Target, an Fe-S oxidoreductase from Microbacteriaceae: MRLGVRWNSREVPHPSVPEPLHSAIHAQEAEHRDAEAWTLTWLEGRAHCRLDALVLVAEQPDGSVSVTSLVGDALSADDDDDDWLT

Starting nanobody (VHH), numbered sequentially along the chain: QVQLQESGGGLEQAGDSLRLSCAASGLTSGNALYGWFRQAPGKEREFVAYIDTKYDYTYYTNSVKGRFTISRDNAKNTVYLQMNSLKPEDTAVYYCARSAEGYISDDDGYDDYWGQGTQVTVSS

All structures and binding outcomes described here come from computation, not from experiment.

The first round combines Y50F in the nanobody's CDR2 with A97Y and Y110F in CDR3. Predicted binding is greatly reduced, and the starting design is retained. Y50 had hydrogen-bonded to target R50, A97 had rested against target L3, and Y110 had only grazed target R2. The variant cannot be placed reliably on the target. Losing the hydroxyl at 50 or crowding target L3 with a large ring at 97 could be responsible, but the effects cannot be separated.

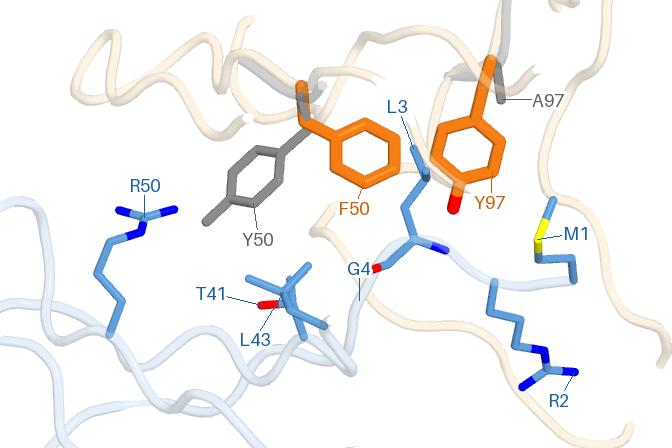
Y50F and A97Y are overlaid on the earlier pose near target L3, T41, L43 and R50, with old side chains gray, new ones orange and target residues blue. These views use one predicted model apiece and draw its polar contacts as dashes; the text counts only contacts that most of the models share.

Round 2 tests Y103H in CDR3, and computed binding stays about the same. The tyrosine lies against target R6, whereas histidine makes no lasting contact, which suggests that this interaction contributes little. The mutation is not kept.

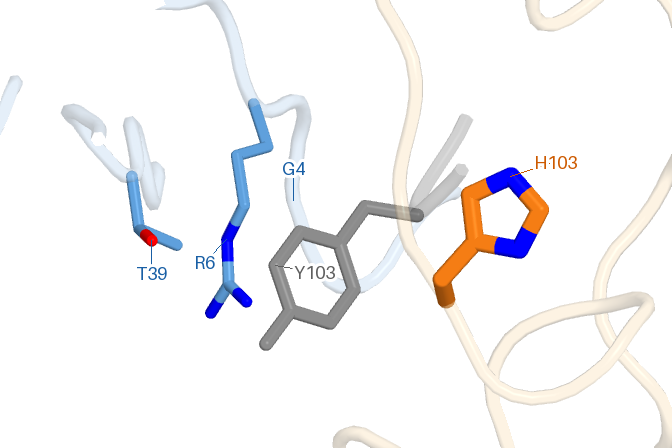
Y103H is shown with target G4, R6 and T39.

Y57D, in CDR2, is predicted to impair binding severely and is discarded. The tyrosine had packed against target R50 and L70, and with aspartate no dependable binding mode emerges. An acid might seem a good partner for arginine, but it probably cannot replace the broad ring surface that meets both residues.

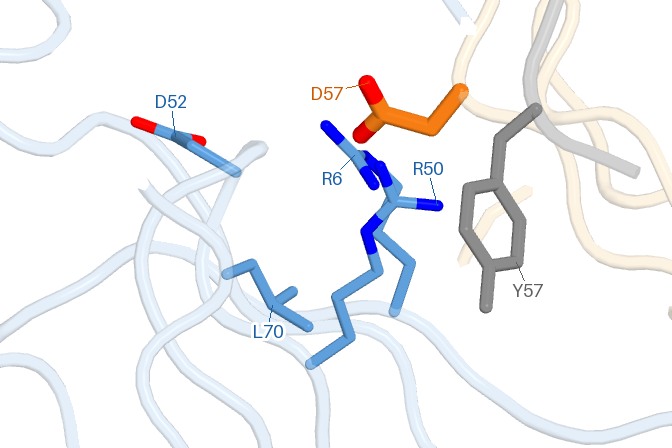
Y57D is shown with target R6, R50, D52 and L70.

Round 4 brings together L33W in CDR1 and D52Q and Y55Q in CDR2. Computed binding goes down sharply, so the starting design stands. Originally, L33 touches target L3, binder D52 forms a salt bridge with target R50, and Y55 hydrogen-bonds to target D52 while resting on target A53. The variant's placement is uncertain. Added bulk at 33, lost charge at 52 and the missing ring at 55 are all possible causes.

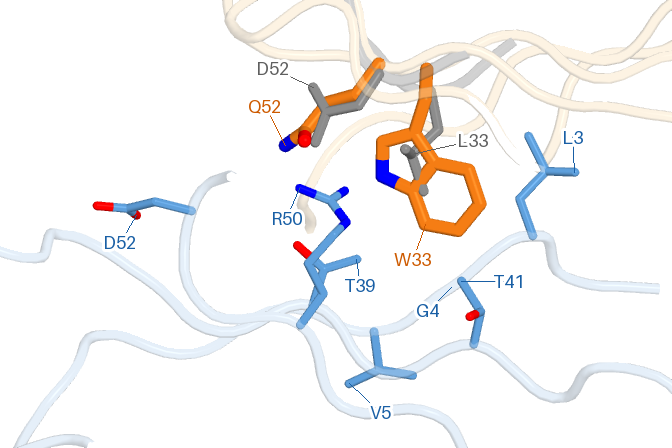
L33W and D52Q are overlaid on the earlier pose near target L3, T39, T41 and R50.

With L33P alone, predicted binding is greatly reduced, and the mutation is dropped. Leucine had supplied a hydrophobic contact with target L3, while the proline variant finds no well-defined position on the target. Proline has less reach, lacks a backbone NH and restricts the chain, so it may also distort CDR1.

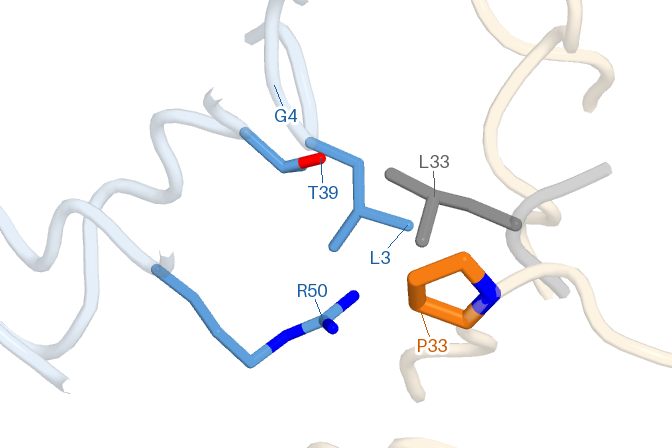
L33P is shown with target L3, G4, T39 and R50.

Round 6 combines G35M in CDR1, Y55F in CDR2 and D111Y in CDR3. Predicted binding is improved, and all three enter the best design so far. Glycine 35 had scarcely reached target L3, whereas methionine packs against target L3 and T41. F55 stays against target D52 but gives up the hydrogen bond and the contact with target A53. Position 111 has no persistent partner before or after.

Nearby contacts also rearrange. Binder S99 and W114 now meet target L3 and binder Y57 reaches target A53, while binder L33 leaves target L3 and binder Y50 leaves target T41. Methionine filling a gap with nonpolar surface is a plausible explanation, although no variant tests it alone.

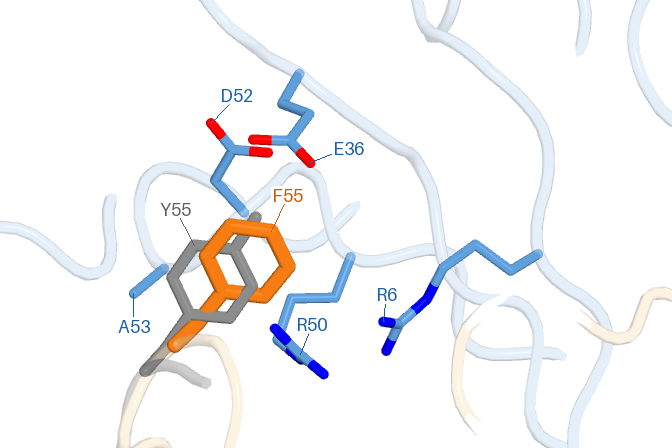
Y55F is shown with target R6, E36, R50, D52 and A53.

Next comes S105D in CDR3. Computed binding goes up, and the mutation is carried forward. Serine had touched target R2, but aspartate has no stable contact in this model, and the nanobody shifts on the target. Negative charge may suit a surface bearing several arginines, though the direct contacts do not explain the gain.

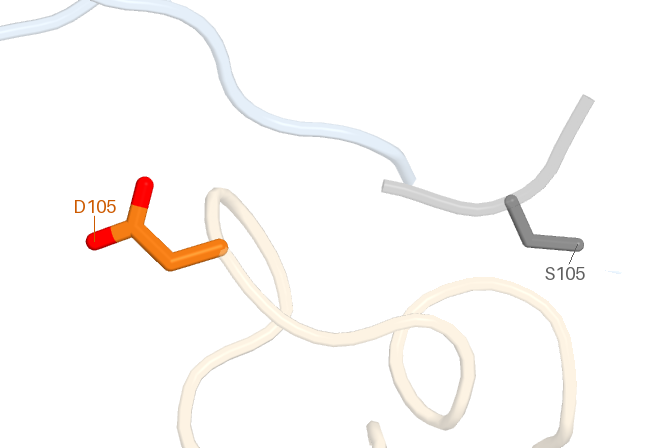
S105D is shown with the old binder overlaid on the new pose and no target residue near enough to draw.

In round 8, the CDR3 mutation D112N is predicted to impair binding greatly, so aspartate stays. D112 had packed against target R2 and L3 and hydrogen-bonded to the L3 backbone. Asparagine keeps only the L3 packing, and a contact gained between binder R45 and target M1 does not compensate. As the two side chains are nearly the same size, the carboxylate appears to matter, probably as a strong hydrogen-bond acceptor beside a positive residue.

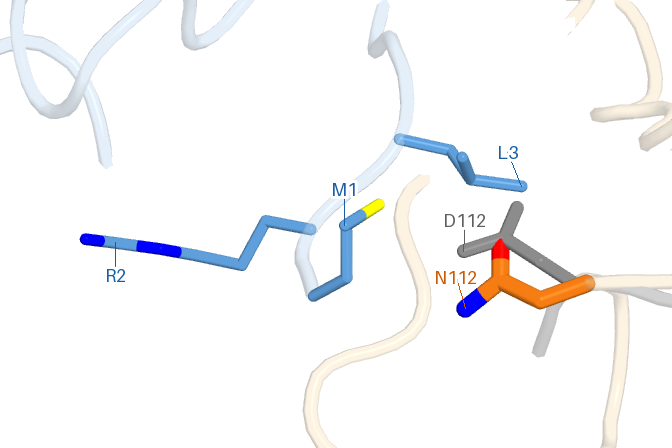
D112N is shown with target M1, R2 and L3.

Y110E, also in CDR3, leaves predicted binding essentially unchanged and is not adopted. Tyrosine and glutamate both merely brush target R2. The new charge forms no salt bridge, consistent with a position at the margin of the interface.

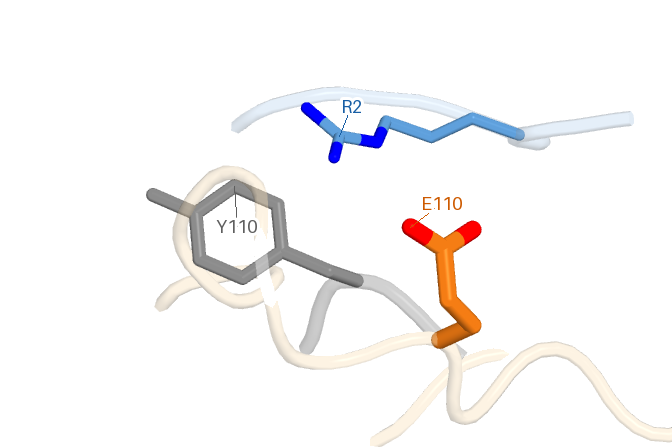
Y110E is shown near target R2, with the old binder overlaid on the new pose.

Round 10 makes Y59G in CDR2. Computed binding goes down steeply, and tyrosine is retained. Its ring had covered target L43 and H48, and without it the complex cannot be modelled with confidence. Glycine removes that packing surface entirely and may also loosen the local backbone.

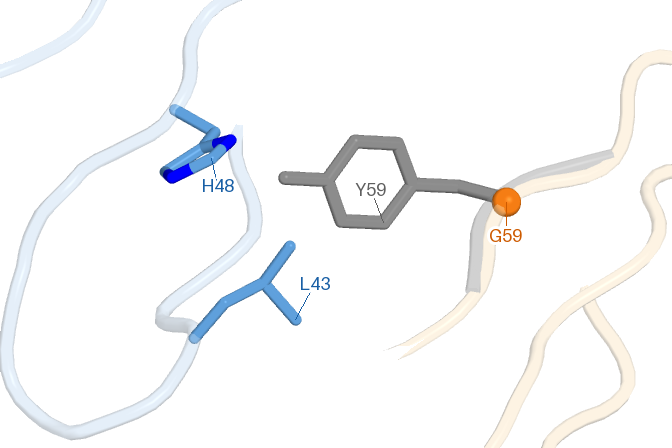
Y59G is overlaid on the earlier pose beside target L43 and H48.

With Y103W in CDR3, predicted binding is about the same. Tyrosine contacts target R6, while the larger indole spreads across target G4, V5, R6 and T39. Neither this wider footprint nor the smaller one of histidine makes an appreciable difference, so extra contact here does not seem to add predicted affinity. Y103 stays.

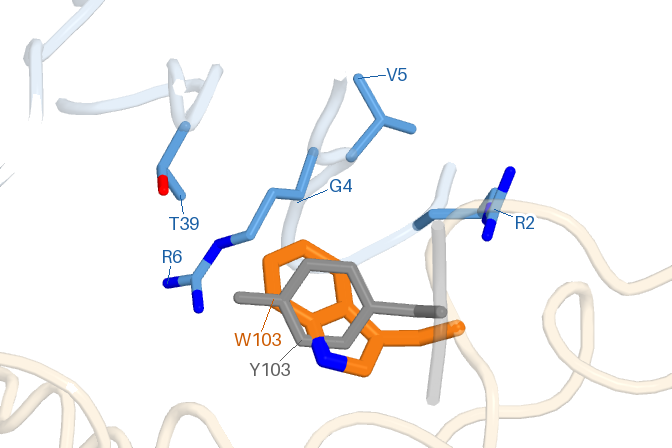
Y103W is shown with target R2, G4, V5, R6 and T39.

Round 12 tests L33M in CDR1, which is predicted to impair binding and is set aside. In the best design so far, leucine sits against target T39, whereas methionine meets target T41 instead. Both are hydrophobic, so the difference may lie in shape, with branched leucine fitting better than a flexible chain that reaches toward a residue already covered by binder M35.

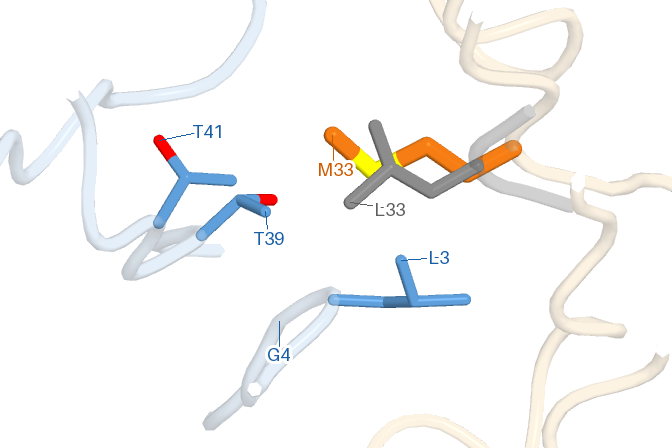
L33M is shown with target L3, G4, T39 and T41.

After Y110K in CDR3, computed binding holds roughly level, and the mutation is not kept. The faint contact between tyrosine and target R2 disappears, and lysine finds no steady partner. Tolerance of both charges suggests that this side chain has little role in recognition.

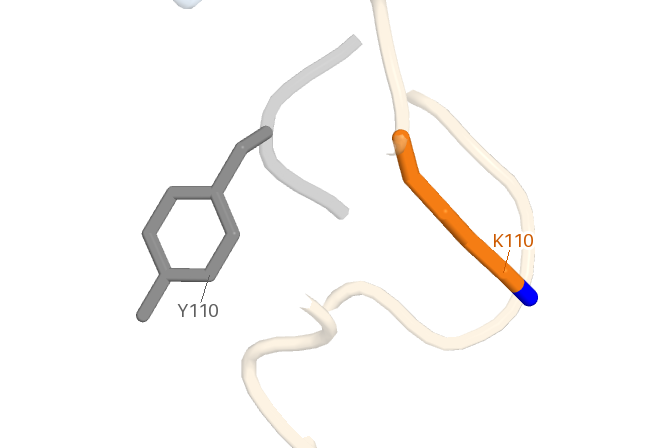
Y110K is shown with the old binder overlaid on the new pose and no target residue within drawing range.

Round 14 introduces L33K in CDR1. Predicted binding is reduced by a large margin, and leucine remains. Where leucine had packed on target T39, lysine yields no trustworthy arrangement of the complex. A charge may be costly in this partly enclosed spot, and the methionine and proline results suggest that leucine's shape matters too.

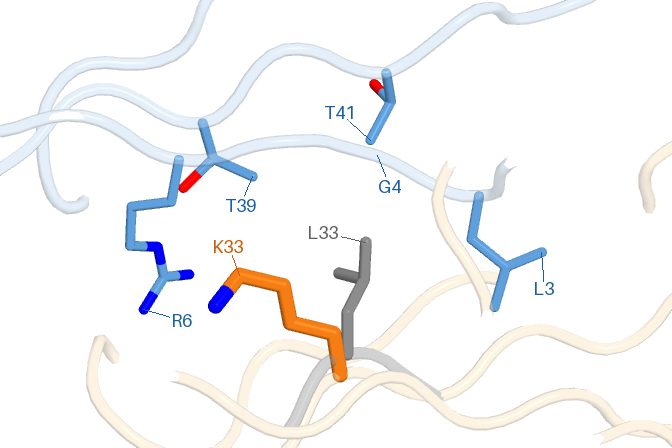
L33K is overlaid on the earlier pose near target L3, R6, T39 and T41.

G102L, in CDR3, is predicted to improve binding and joins the best design so far. Glycine had made no lasting contact. Leucine lies along target G4, V5 and R6, and its backbone hydrogen-bonds to the backbone of R6, which is part of a strand. Binder E101 also gains a backbone hydrogen bond to target R2. Replacing flexible glycine probably both adds nonpolar packing and helps the loop settle alongside this stretch of the target.

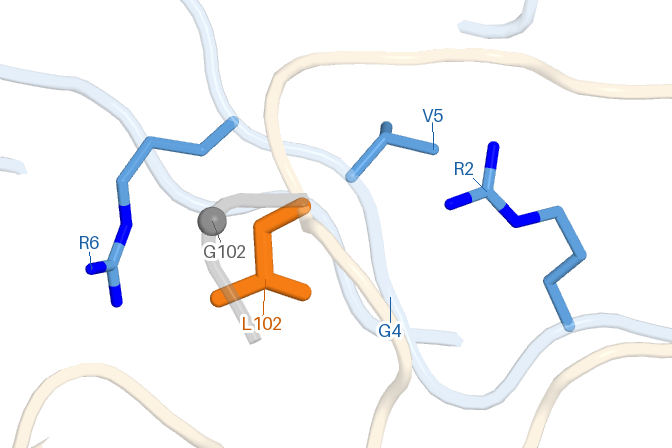
G102L is shown with target R2, G4, V5 and R6, with the old binder overlaid on the new pose.

In round 16, D112E makes computed binding go down, and it is rejected. Aspartate had packed against target L3 and bonded to its backbone, but glutamate holds no steady contact. The backbone hydrogen bonds from binder E101 and I104 to target R2 are also lost, as is the packing of binder Y50 on target L43. Charge alone thus seems insufficient, as the extra methylene probably misplaces the carboxylate and disturbs CDR3.

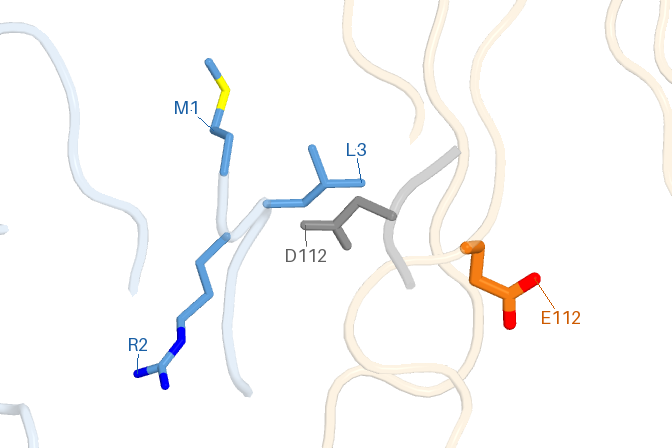
D112E is shown with target M1, R2 and L3.

At the same position, D112R is predicted to impair binding severely, and aspartate is again retained. Arginine loses both the packing and the hydrogen bond at target L3. The nanobody shifts, separating its L33, Y50 and F55 from target T39, L43 and R6, respectively. A long, positive side chain cannot accept a hydrogen bond as aspartate does, and it may be repelled by target R2.

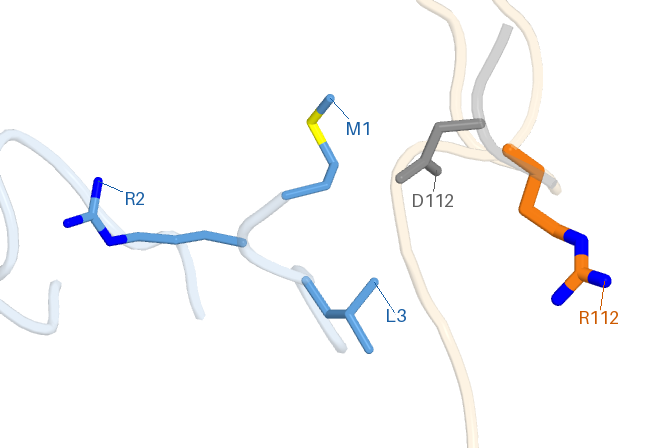
D112R is shown with target M1, R2 and L3.

Round 18 tests D105E in CDR3, with no appreciable change in predicted binding. In the best design so far, D105 now hydrogen-bonds to target H14. Glutamate lacks that bond, and the backbone bond between binder E101 and target R2 also goes. Neither interaction therefore appears essential, and the design keeps D105.

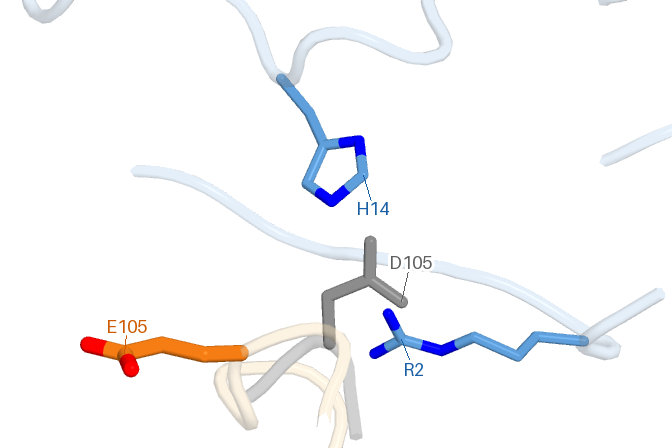
D105E is shown with target R2 and H14.

Round 19 combines Y50N, D52G and Y57F, all in CDR2. Computed binding goes down sharply, and none is adopted. Y50 had packed on target L43 and hydrogen-bonded to target R50, binder D52 had formed salt bridges with target R6 and R50, and Y57 had lain against target R50, A53 and L70. The variant has no reliable docked position. Altering these partners of target R50 together probably dismantles the site around it, but no single mutation can be blamed.

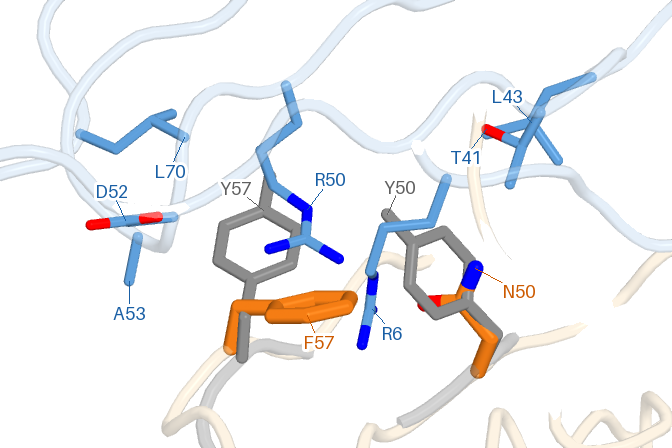
Y57F and Y50N are overlaid on the earlier pose near target L43, R50, A53 and L70.

The best design overall is that of round 15, which carries G35M, Y55F, G102L, S105D and D111Y. Its predicted binding is greatly improved over the start, and its interface is modelled with confidence.

Final nanobody: QVQLQESGGGLEQAGDSLRLSCAASGLTSGNALYMWFRQAPGKEREFVAYIDTKFDYTYYTNSVKGRFTISRDNAKNTVYLQMNSLKPEDTAVYYCARSAELYIDDDDGYYDYWGQGTQVTVSS

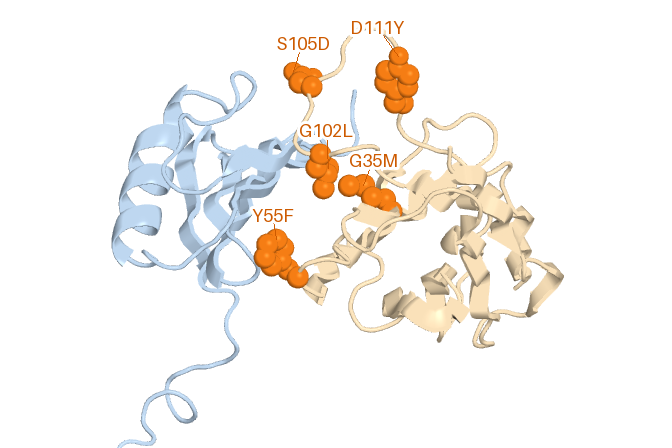
The whole final complex is shown with the target pale blue, the binder pale orange and the side chains that differ from the start as orange spheres.

The predictions favor a binder that engages two neighbouring regions of this target. Along the target's N-terminal stretch, from R2 to R6, they favor nonpolar packing combined with backbone hydrogen bonds. Binder M35, F37, A97 and S99 surround target L3, and leucine at binder position 102 lies along target G4 to R6. Binder position 112 calls for aspartate, apparently for both its length and its charge, since asparagine, glutamate and arginine all lower computed binding. At 33, leucine against target T39 is preferred to methionine, proline or lysine. M35 is supported only as part of a set with F55 and Y111.

Around target L43, H48 and R50, the predictions favor an aromatic CDR2 with an acid for the target's arginines. Binder Y57 and Y59 have the clearest support, while the case for binder Y50 and D52 rests on their contacts and on combined mutations. In CDR3, aspartate at 105 is favored over serine, with glutamate about as good, and positions 103 and 110 tolerate the single substitutions tried. The changes to avoid, by these predictions, are stripping the rings from 57 or 59, replacing L33 or D112 even conservatively, and altering several partners of target R50 at once.